An arginine projecting from a helix marks this site on a DUF4411 family protein from Actinomycetes, where charged side chains surround a small hydrophobic patch. The starting design was a 64-residue helical minibinder. All structures and binding effects described here were computed rather than measured, and may be mistaken.

Target sequence: MYLVDSNIVINGFRTYPPDSFPSYWRAIESFVERGKFLFHEKVCEEILIHEDDKSSWLKKTVPRDCWIRRDDEIESYRAVAKWARVDRQPAYNPQEVRQFLNIADSWLVASAHAKRFTILTNETPAASKEKRIKIPDAAEAFSIPCISNLQFLRRHNLRF

Starting binder: NKREEIRRKFEKEFNKLYKEGDIEGLLELLVKMVEFIDTDEDEKLFDKFEKLFKELKKKERKKQ

In silico complex, binder last:
């Protein structure tokens, strides 16, 4: 079961425009319908802010009663926040920690930790100059698997 | 001190929302507290709130 990063959808609409890549989106929708692709409420909120074609796609494809909710994740969220604030060495800048906690990224890690999901994200581990908290680095601290969109496509032998 | 004053404000708000049975409000408050936590006293207060929140959620699920 894959917990989907917002950017898979947001950048997916740019990379695979539905008009030119309808079979790509039919495959994604198939995985959602089979309960293999899961969307956290924080991810859904980030996508809905756009108020455009990807927001419409989300409303049609992932009804609100299917959203993964935060209400059983607060203990894991606390652990992720502590890791970002104090346990990780070298320390992150406090501004970067606040930003991470205020976006869906921290909840993706917390949810996957609490509910045993694999995270689907195109984020890569931080390069030496990167100061932002990256999903794969946080996930690794909690032994959470991450895969890229390309790794997902290859793993499932998907062609478009 | 400033931290103790903030903890008292969290406690007042938690008690209000708990009495009202406001699950969503309690969740939002706990999320804000996670960003606040720094000291052992903060951790202890959070532990108390989380336990009560879980108990309230169980109670509400049984009614449904």
């Amino acid at each position: 079961m894959y917990l989907v990063d917002s950017n898979i959808v947001i950048n997916g609409f740019r990379t695979y425009p539905p008009d030119s890549f309808p079979s790509y989106w039919r495959a994604i929708e198939s995985f959602v319908e089979r309960g293999k692709f899961l969307f956290h409420e924080k991810v859904c909120e980030e996508i809905l802010i756009h108020e455009d074609d990807k927001s419409s796609w989300l409303k049609k494809t992932v009804p609100r009663d299917c959203w993964i909710r935060r209400d059983d994740e607060i203990e894991s969220y606390r652990a992720v926040a502590k890791w970002a604030r104090v346990d990780r060495q070298p320390a992150y800048n406090p501004q970067e920690v606040r930003q991470f906690l205020n976006i869906a990224d921290s909840w993706l890690v917390a949810s996957a930790h609490a509910k045993r999901f694999t995270i689907l994200t195109n984020e890569t581990p931080a390069a030496s100059k990167e100061k932002r908290i990256k999903i794969p680095d946080a996930a690794e601290a909690f032994s959470i698997p991450c895969i890229s969109n390309l790794q997902f496509l290859r793993r499932h032998n998907l062609r478009f | 001190n400033k931290r103790e004053e903030i903890r008292r404000k969290f406690e007042k708000e938690f008690n209000k929302l708990y009495k009202e049975g406001d699950i969503e409000g309690l969740l939002e408050l706990l999320v804000k507290m996670v960003e606040f936590i720094d000291t052992d006293e903060d951790e202890k207060l959070f532990d108390k709130f989380e336990k009560l929140f879980k108990e309230l959620k169980k109670k509400e699920r049984k009614k449904q």

That arginine, the target's Arg78, formed salt bridges with the binder's Glu43 and Asp47. Nearby, the binder's second helix lay across the target's Ile74, Tyr77 and Trp107. Every mutation below was made in the binder, starting from the running best.

## Step 1: Positions 1, 27, 28 and 57

When serine in place of Asn1, isoleucine in place of Leu27, aspartate in place of Glu28 and valine in place of Lys57 were modeled, the complex was stabilized. Ile27 kept leucine's contacts with the target's Arg70 and Asp71 and also reached Ile74, while Asp28 preserved a salt bridge to Arg70. Val57 gave up lysine's bridges to the target's Asp71 and Asp72 but still rested against Asp71. Position 1 made no lasting contact. No single mutation could be credited, and all four entered the running best.

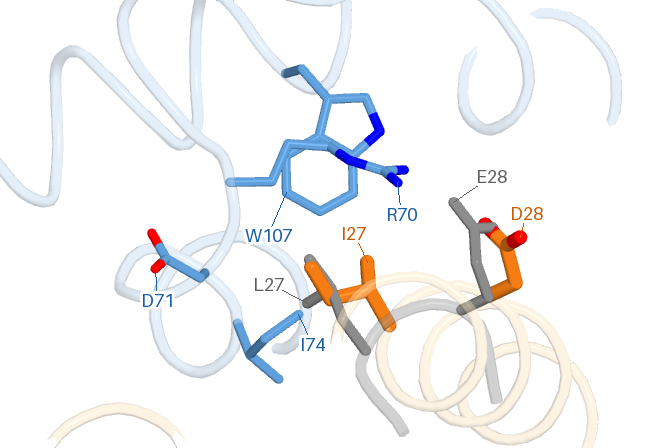
Isoleucine in place of Leu27 and aspartate in place of Glu28 near Arg70, Asp71 and Ile74, with old side chains gray, new ones orange and target residues blue. Only one of the repeated predictions is pictured each time, with dashes for its possible hydrogen bonds; only those that persist from model to model count as bonds in the text.

## Step 2: Positions 27, 34, 43 and 57

Glutamate in place of Ile27, tyrosine in place of Val34, tryptophan in place of Glu43 and arginine in place of Val57 greatly weakened predicted binding. The variant could not be placed reliably on the target. Putting charge beside the target's Ile74, crowding Tyr77 or losing a bridge to Arg78 might each have contributed.

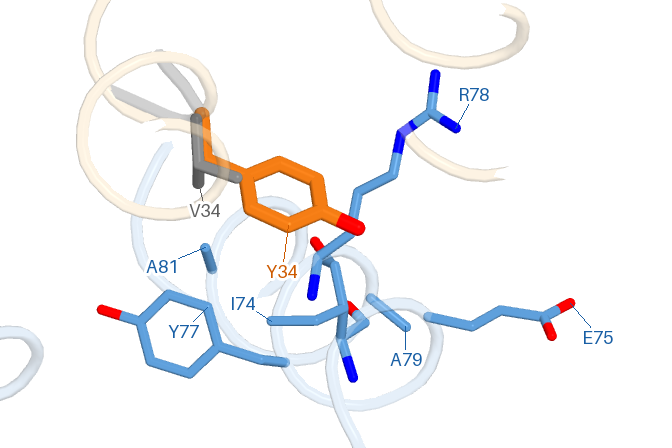
Tyrosine in place of Val34, laid onto the earlier design's pose near the target's Tyr77, Arg78 and Ala81.

## Step 3: Position 43

One change was made, tryptophan in place of Glu43, and predicted binding declined steeply. The indole lay against the target's Arg78 and Lys82, but the salt bridge to Arg78 was gone. Aromatic rings can associate with cations, yet here that was apparently a poor substitute for a carboxylate.

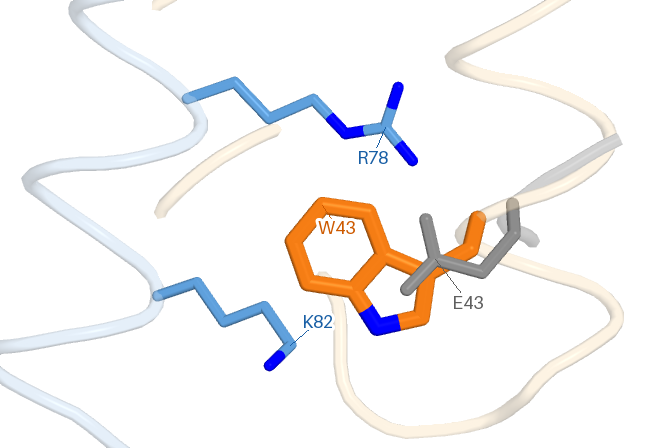
Tryptophan in place of Glu43 beside the target's Arg78 and Lys82.

## Step 4: Positions 28, 30, 43 and 53

With phenylalanine in place of Asp28, isoleucine in place of Leu30, lysine in place of Glu43 and isoleucine in place of Phe53, the predicted interface was far worse than the running best's. No dependable binding arrangement emerged. The mutations removed acidic partners of the target's Arg70 and Arg78 and reshaped the side chains covering Ile74. Lys43 might also have repelled Arg78.

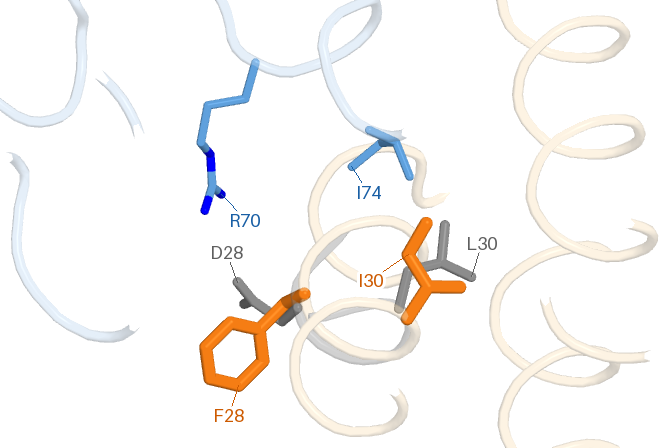
Phenylalanine in place of Asp28 and isoleucine in place of Leu30, superimposed on the earlier pose near the target's Arg70 and Ile74.

## Step 5: Positions 28, 31, 37 and 43

When glutamate in place of Asp28, proline in place of Val31, leucine in place of Ile37 and aspartate in place of Glu43 were modeled, the complex was destabilized. Both acids retained their salt bridges, Leu37 added contact with the target's Arg78, and Pro31 still met Tyr77 and Trp107. However, the binder's Ile27 slipped away from Ile74. Proline may have distorted the second helix, though its effect was not isolated.

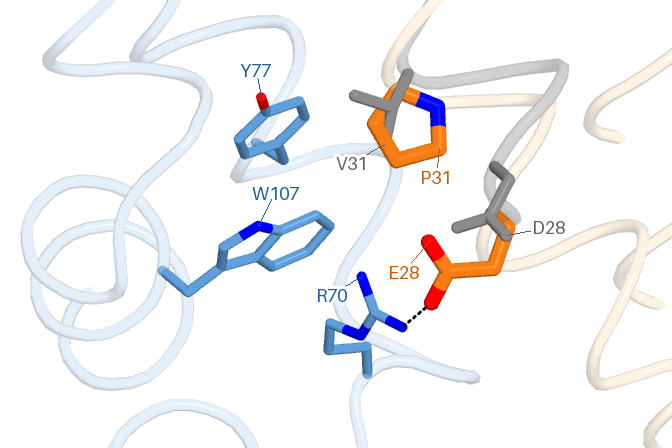
Proline in place of Val31 and glutamate in place of Asp28 near the target's Arg70, Tyr77 and Trp107.

## Step 6: Positions 31, 35, 46 and 52

Isoleucine in place of Val31, leucine in place of Glu35, isoleucine in place of Phe46 and lysine in place of Leu52 sharply weakened predicted binding. Ile31 kept valine's aromatic neighbors, and position 52 stayed clear of the target. Leu35 touched the target's Leu101, but a backbone hydrogen bond to Arg85 disappeared. Ile46 retained Arg78 and lost Ile74. These modest shifts did not readily explain so large a decline.

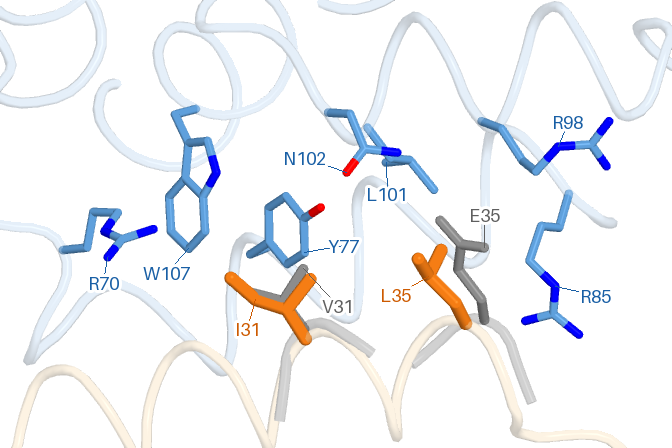
Isoleucine in place of Val31 and leucine in place of Glu35 near the target's Tyr77, Arg85, Leu101 and Trp107.

## Step 7: Positions 6, 15, 46 and 53

The binder received leucine in place of Ile6, aspartate in place of Asn15, methionine in place of Phe46 and valine in place of Phe53, with essentially no change in predicted binding. Positions 6 and 15 lay outside the interface. Met46 touched only the target's Arg78, and the small Val53 lost phenylalanine's contacts with Asp71 and Ile74. Gains elsewhere, including the binder's Val34 against the target's Ala81, may have compensated. The mutations were not kept.

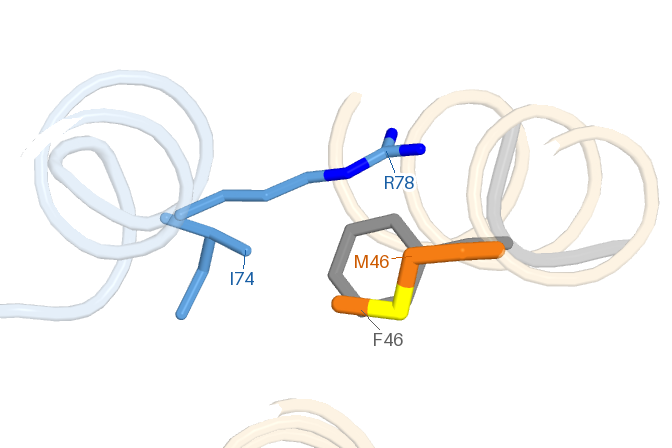
Methionine in place of Phe46 near the target's Ile74 and Arg78.

## Step 8: Position 47

With proline in place of Asp47, the modeled interface was much poorer than the running best's. The salt bridge to the target's Arg78 vanished, and several contacts elsewhere loosened. Proline lacks both a charge and an amide hydrogen, so it may have disturbed the third helix as well as removing an ion pair.

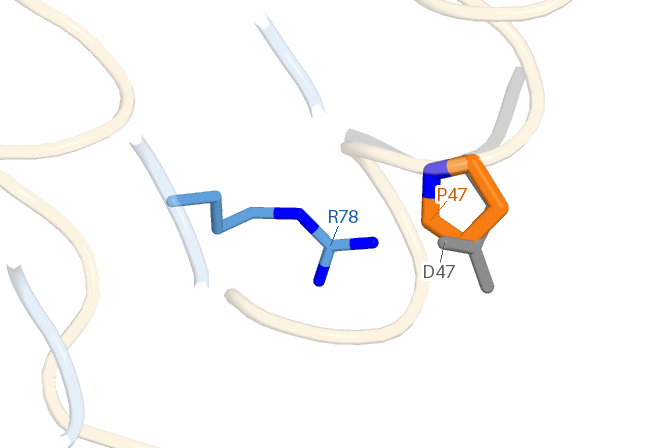
Proline in place of Asp47 near the target's Arg78.

## Step 9: Position 24

When phenylalanine in place of Glu24 was modeled, the complex was strongly destabilized. Glutamate had bridged to the target's Arg70, despite lying near the like-charged Glu41. Phenylalanine found no stable partner, and the binder's Phe53 and Val57 also lost contacts. The attraction to Arg70 seemingly outweighed any repulsion.

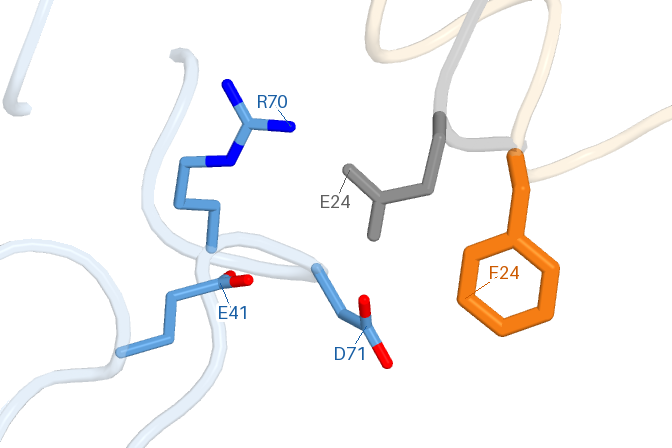
Phenylalanine in place of Glu24 near the target's Glu41, Arg70 and Asp71.

## Step 10: Position 30

Asparagine in place of Leu30 weakened predicted binding considerably. It still touched the target's Ile74, but that hydrocarbon side chain offers an amide no hydrogen bonds. The likely cost was shedding water from a polar group without compensation.

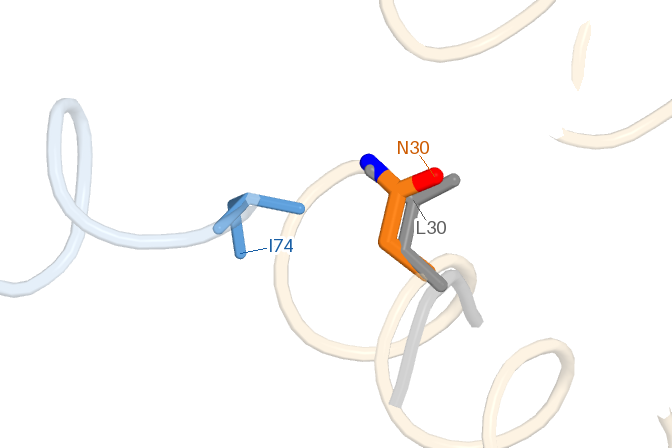
Asparagine in place of Leu30 against the target's Ile74.

## Step 11: Position 46

Methionine in place of Phe46 was now introduced alone, and predicted binding improved. It kept contact with the target's Arg78 while relinquishing Ile74, and some hydrogen bonds elsewhere disappeared, so the contacts did not explain the gain. A flexible chain may simply have fitted better alongside arginine. Met46 joined the running best, its benefit apparently masked by the accompanying mutations in step 7.

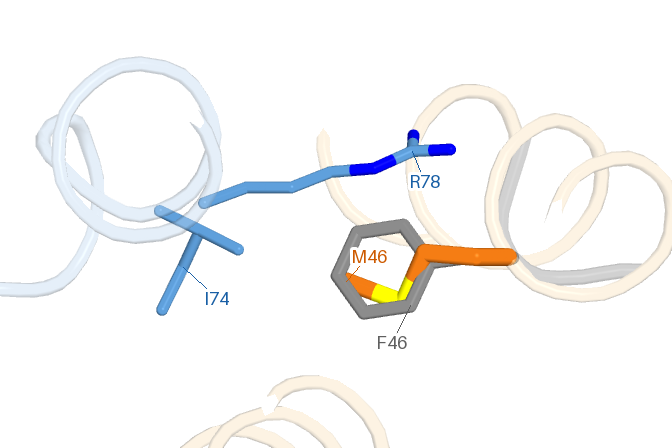
Methionine in place of Phe46, as a single mutation, beside the target's Ile74 and Arg78.

## Step 12: Positions 23, 38, 50 and 61

With valine in place of Ile23, tryptophan in place of Asp38, isoleucine in place of Glu50 and glutamine in place of Arg61, the predicted interface fell below the running best's. Val23 and Trp38 only grazed the target. Ile50 lay against the target's Ile74, Glu75 and Arg78, relieving a like-charge encounter with Glu75 but sacrificing a bridge to Arg78. Gln61 lost the bridge to Asp71. Added nonpolar contact apparently did not repay the lost ion pairs.

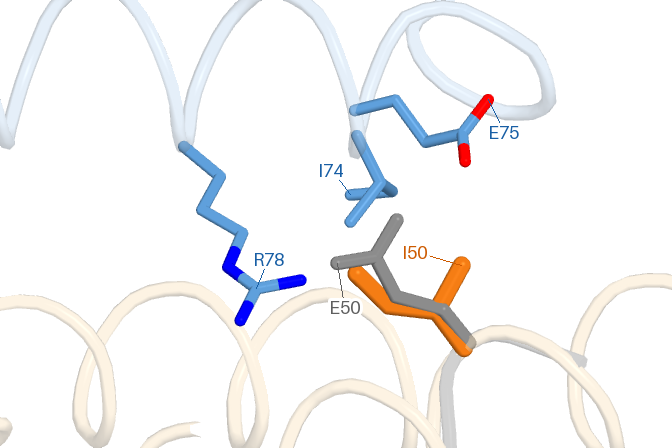
Isoleucine in place of Glu50 near the target's Ile74, Glu75 and Arg78.

## Step 13: Position 8

When lysine in place of Arg8 was modeled, the complex was essentially unaffected. This first-helix position had no persistent target contact with either residue, and the charge was conserved. Arg8 stayed.

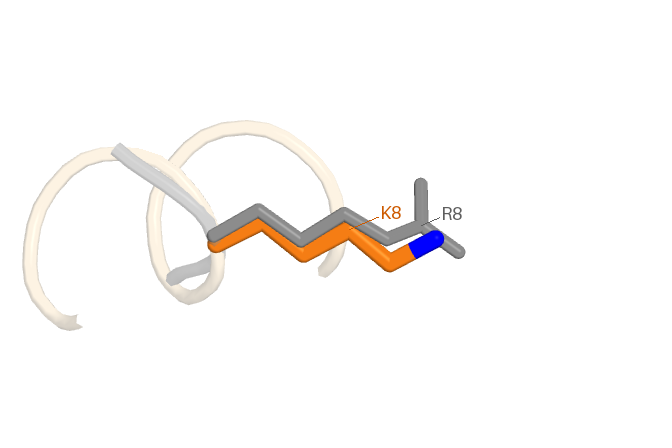
Lysine in place of Arg8, with no target residue close enough to draw.

## Step 14: Position 27

Proline in place of Ile27 severely weakened predicted binding. It retained the target's Asp71 but lost Arg70 and Ile74, and the binder's Glu24 parted from Arg70. Shorter reach and a strained helix were both plausible causes.

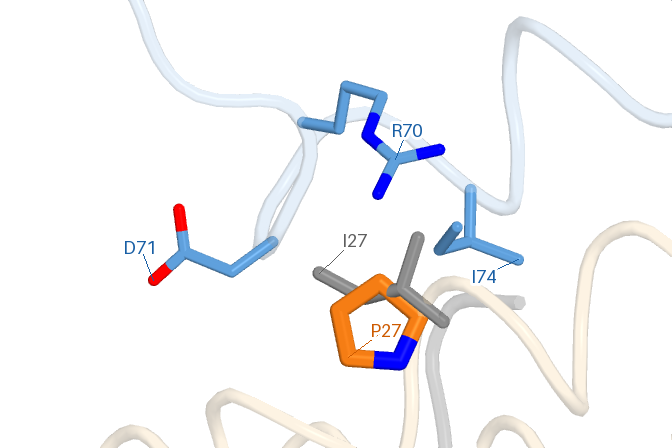
Proline in place of Ile27 near the target's Arg70, Asp71 and Ile74.

## Step 15: Position 61

The next change was histidine in place of Arg61, and predicted binding stayed about level. A hydrogen bond to the target's Asp71 replaced the salt bridge, suggesting that a polar partner sufficed there. Arg61 was retained.

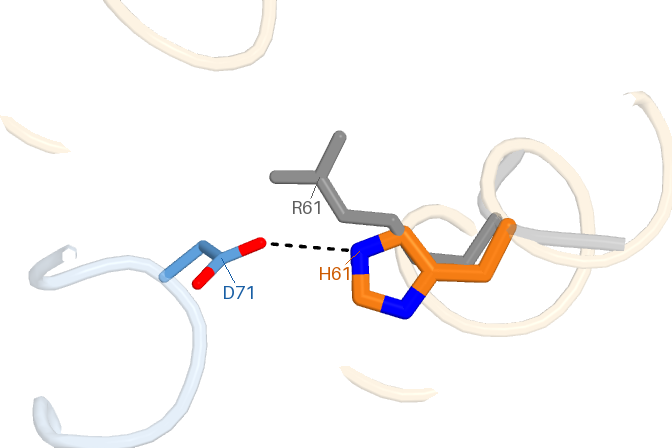
Histidine in place of Arg61 beside the target's Asp71.

## Step 16: Position 47

With glycine in place of Asp47, the computed interface was far weaker than the running best's. Glycine only brushed the target's Arg78. As with proline, the lost salt bridge was a likely cause, although both replacements also favor helices poorly.

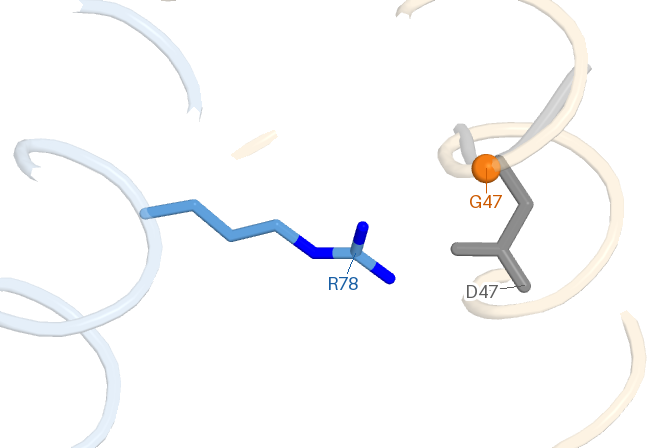
Glycine in place of Asp47 near the target's Arg78.

## Step 17: Position 35

When glutamine in place of Glu35 was modeled, the complex was stabilized. Glutamate had only skimmed the target's Leu101 and Asn102. Glutamine settled against Leu101 and hydrogen-bonded to its backbone, as well as to Tyr77 and Asn102. Unlike a carboxylate, an amide both donates and accepts hydrogen bonds, which probably suited this neutral corner. The mutation was kept.

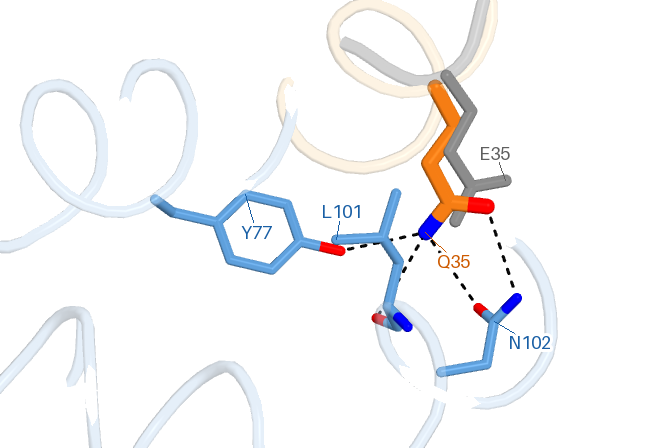
Glutamine in place of Glu35 among the target's Tyr77, Leu101 and Asn102.

## What the predictions favored

The best design overall carried Ser1, Ile27, Asp28, Gln35, Met46 and Val57. Its interface was modeled with confidence, and its predicted binding far exceeded that of the start.

Final binder: SKREEIRRKFEKEFNKLYKEGDIEGLIDLLVKMVQFIDTDEDEKLMDKFEKLFKELVKKERKKQ

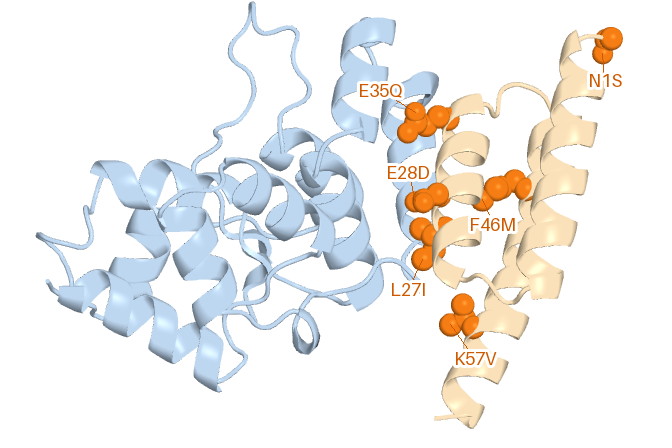
The final complex, with the target pale blue, the binder pale orange and side chains differing from the start as orange spheres.

The predictions favored acidic partners for the target's arginines. Binder positions 43 and 47 served Arg78, supported by Glu50, with methionine preferred to phenylalanine alongside at 46. Asp28 paired with Arg70, and Glu24 appeared valuable too, although its bridge was absent from the final model.

The hydrophobic patch was best met by aliphatic side chains: Ile27 and Leu30 around the target's Ile74, and Val31 and Val34 at Tyr77, though the valines were never varied alone. Position 35 favored a neutral amide, while 61 accepted arginine or histidine opposite the target's Asp71. The predictions argued against trading the acids for hydrophobic bulk, putting a polar side chain at 30, or placing proline or glycine in the contacting helices.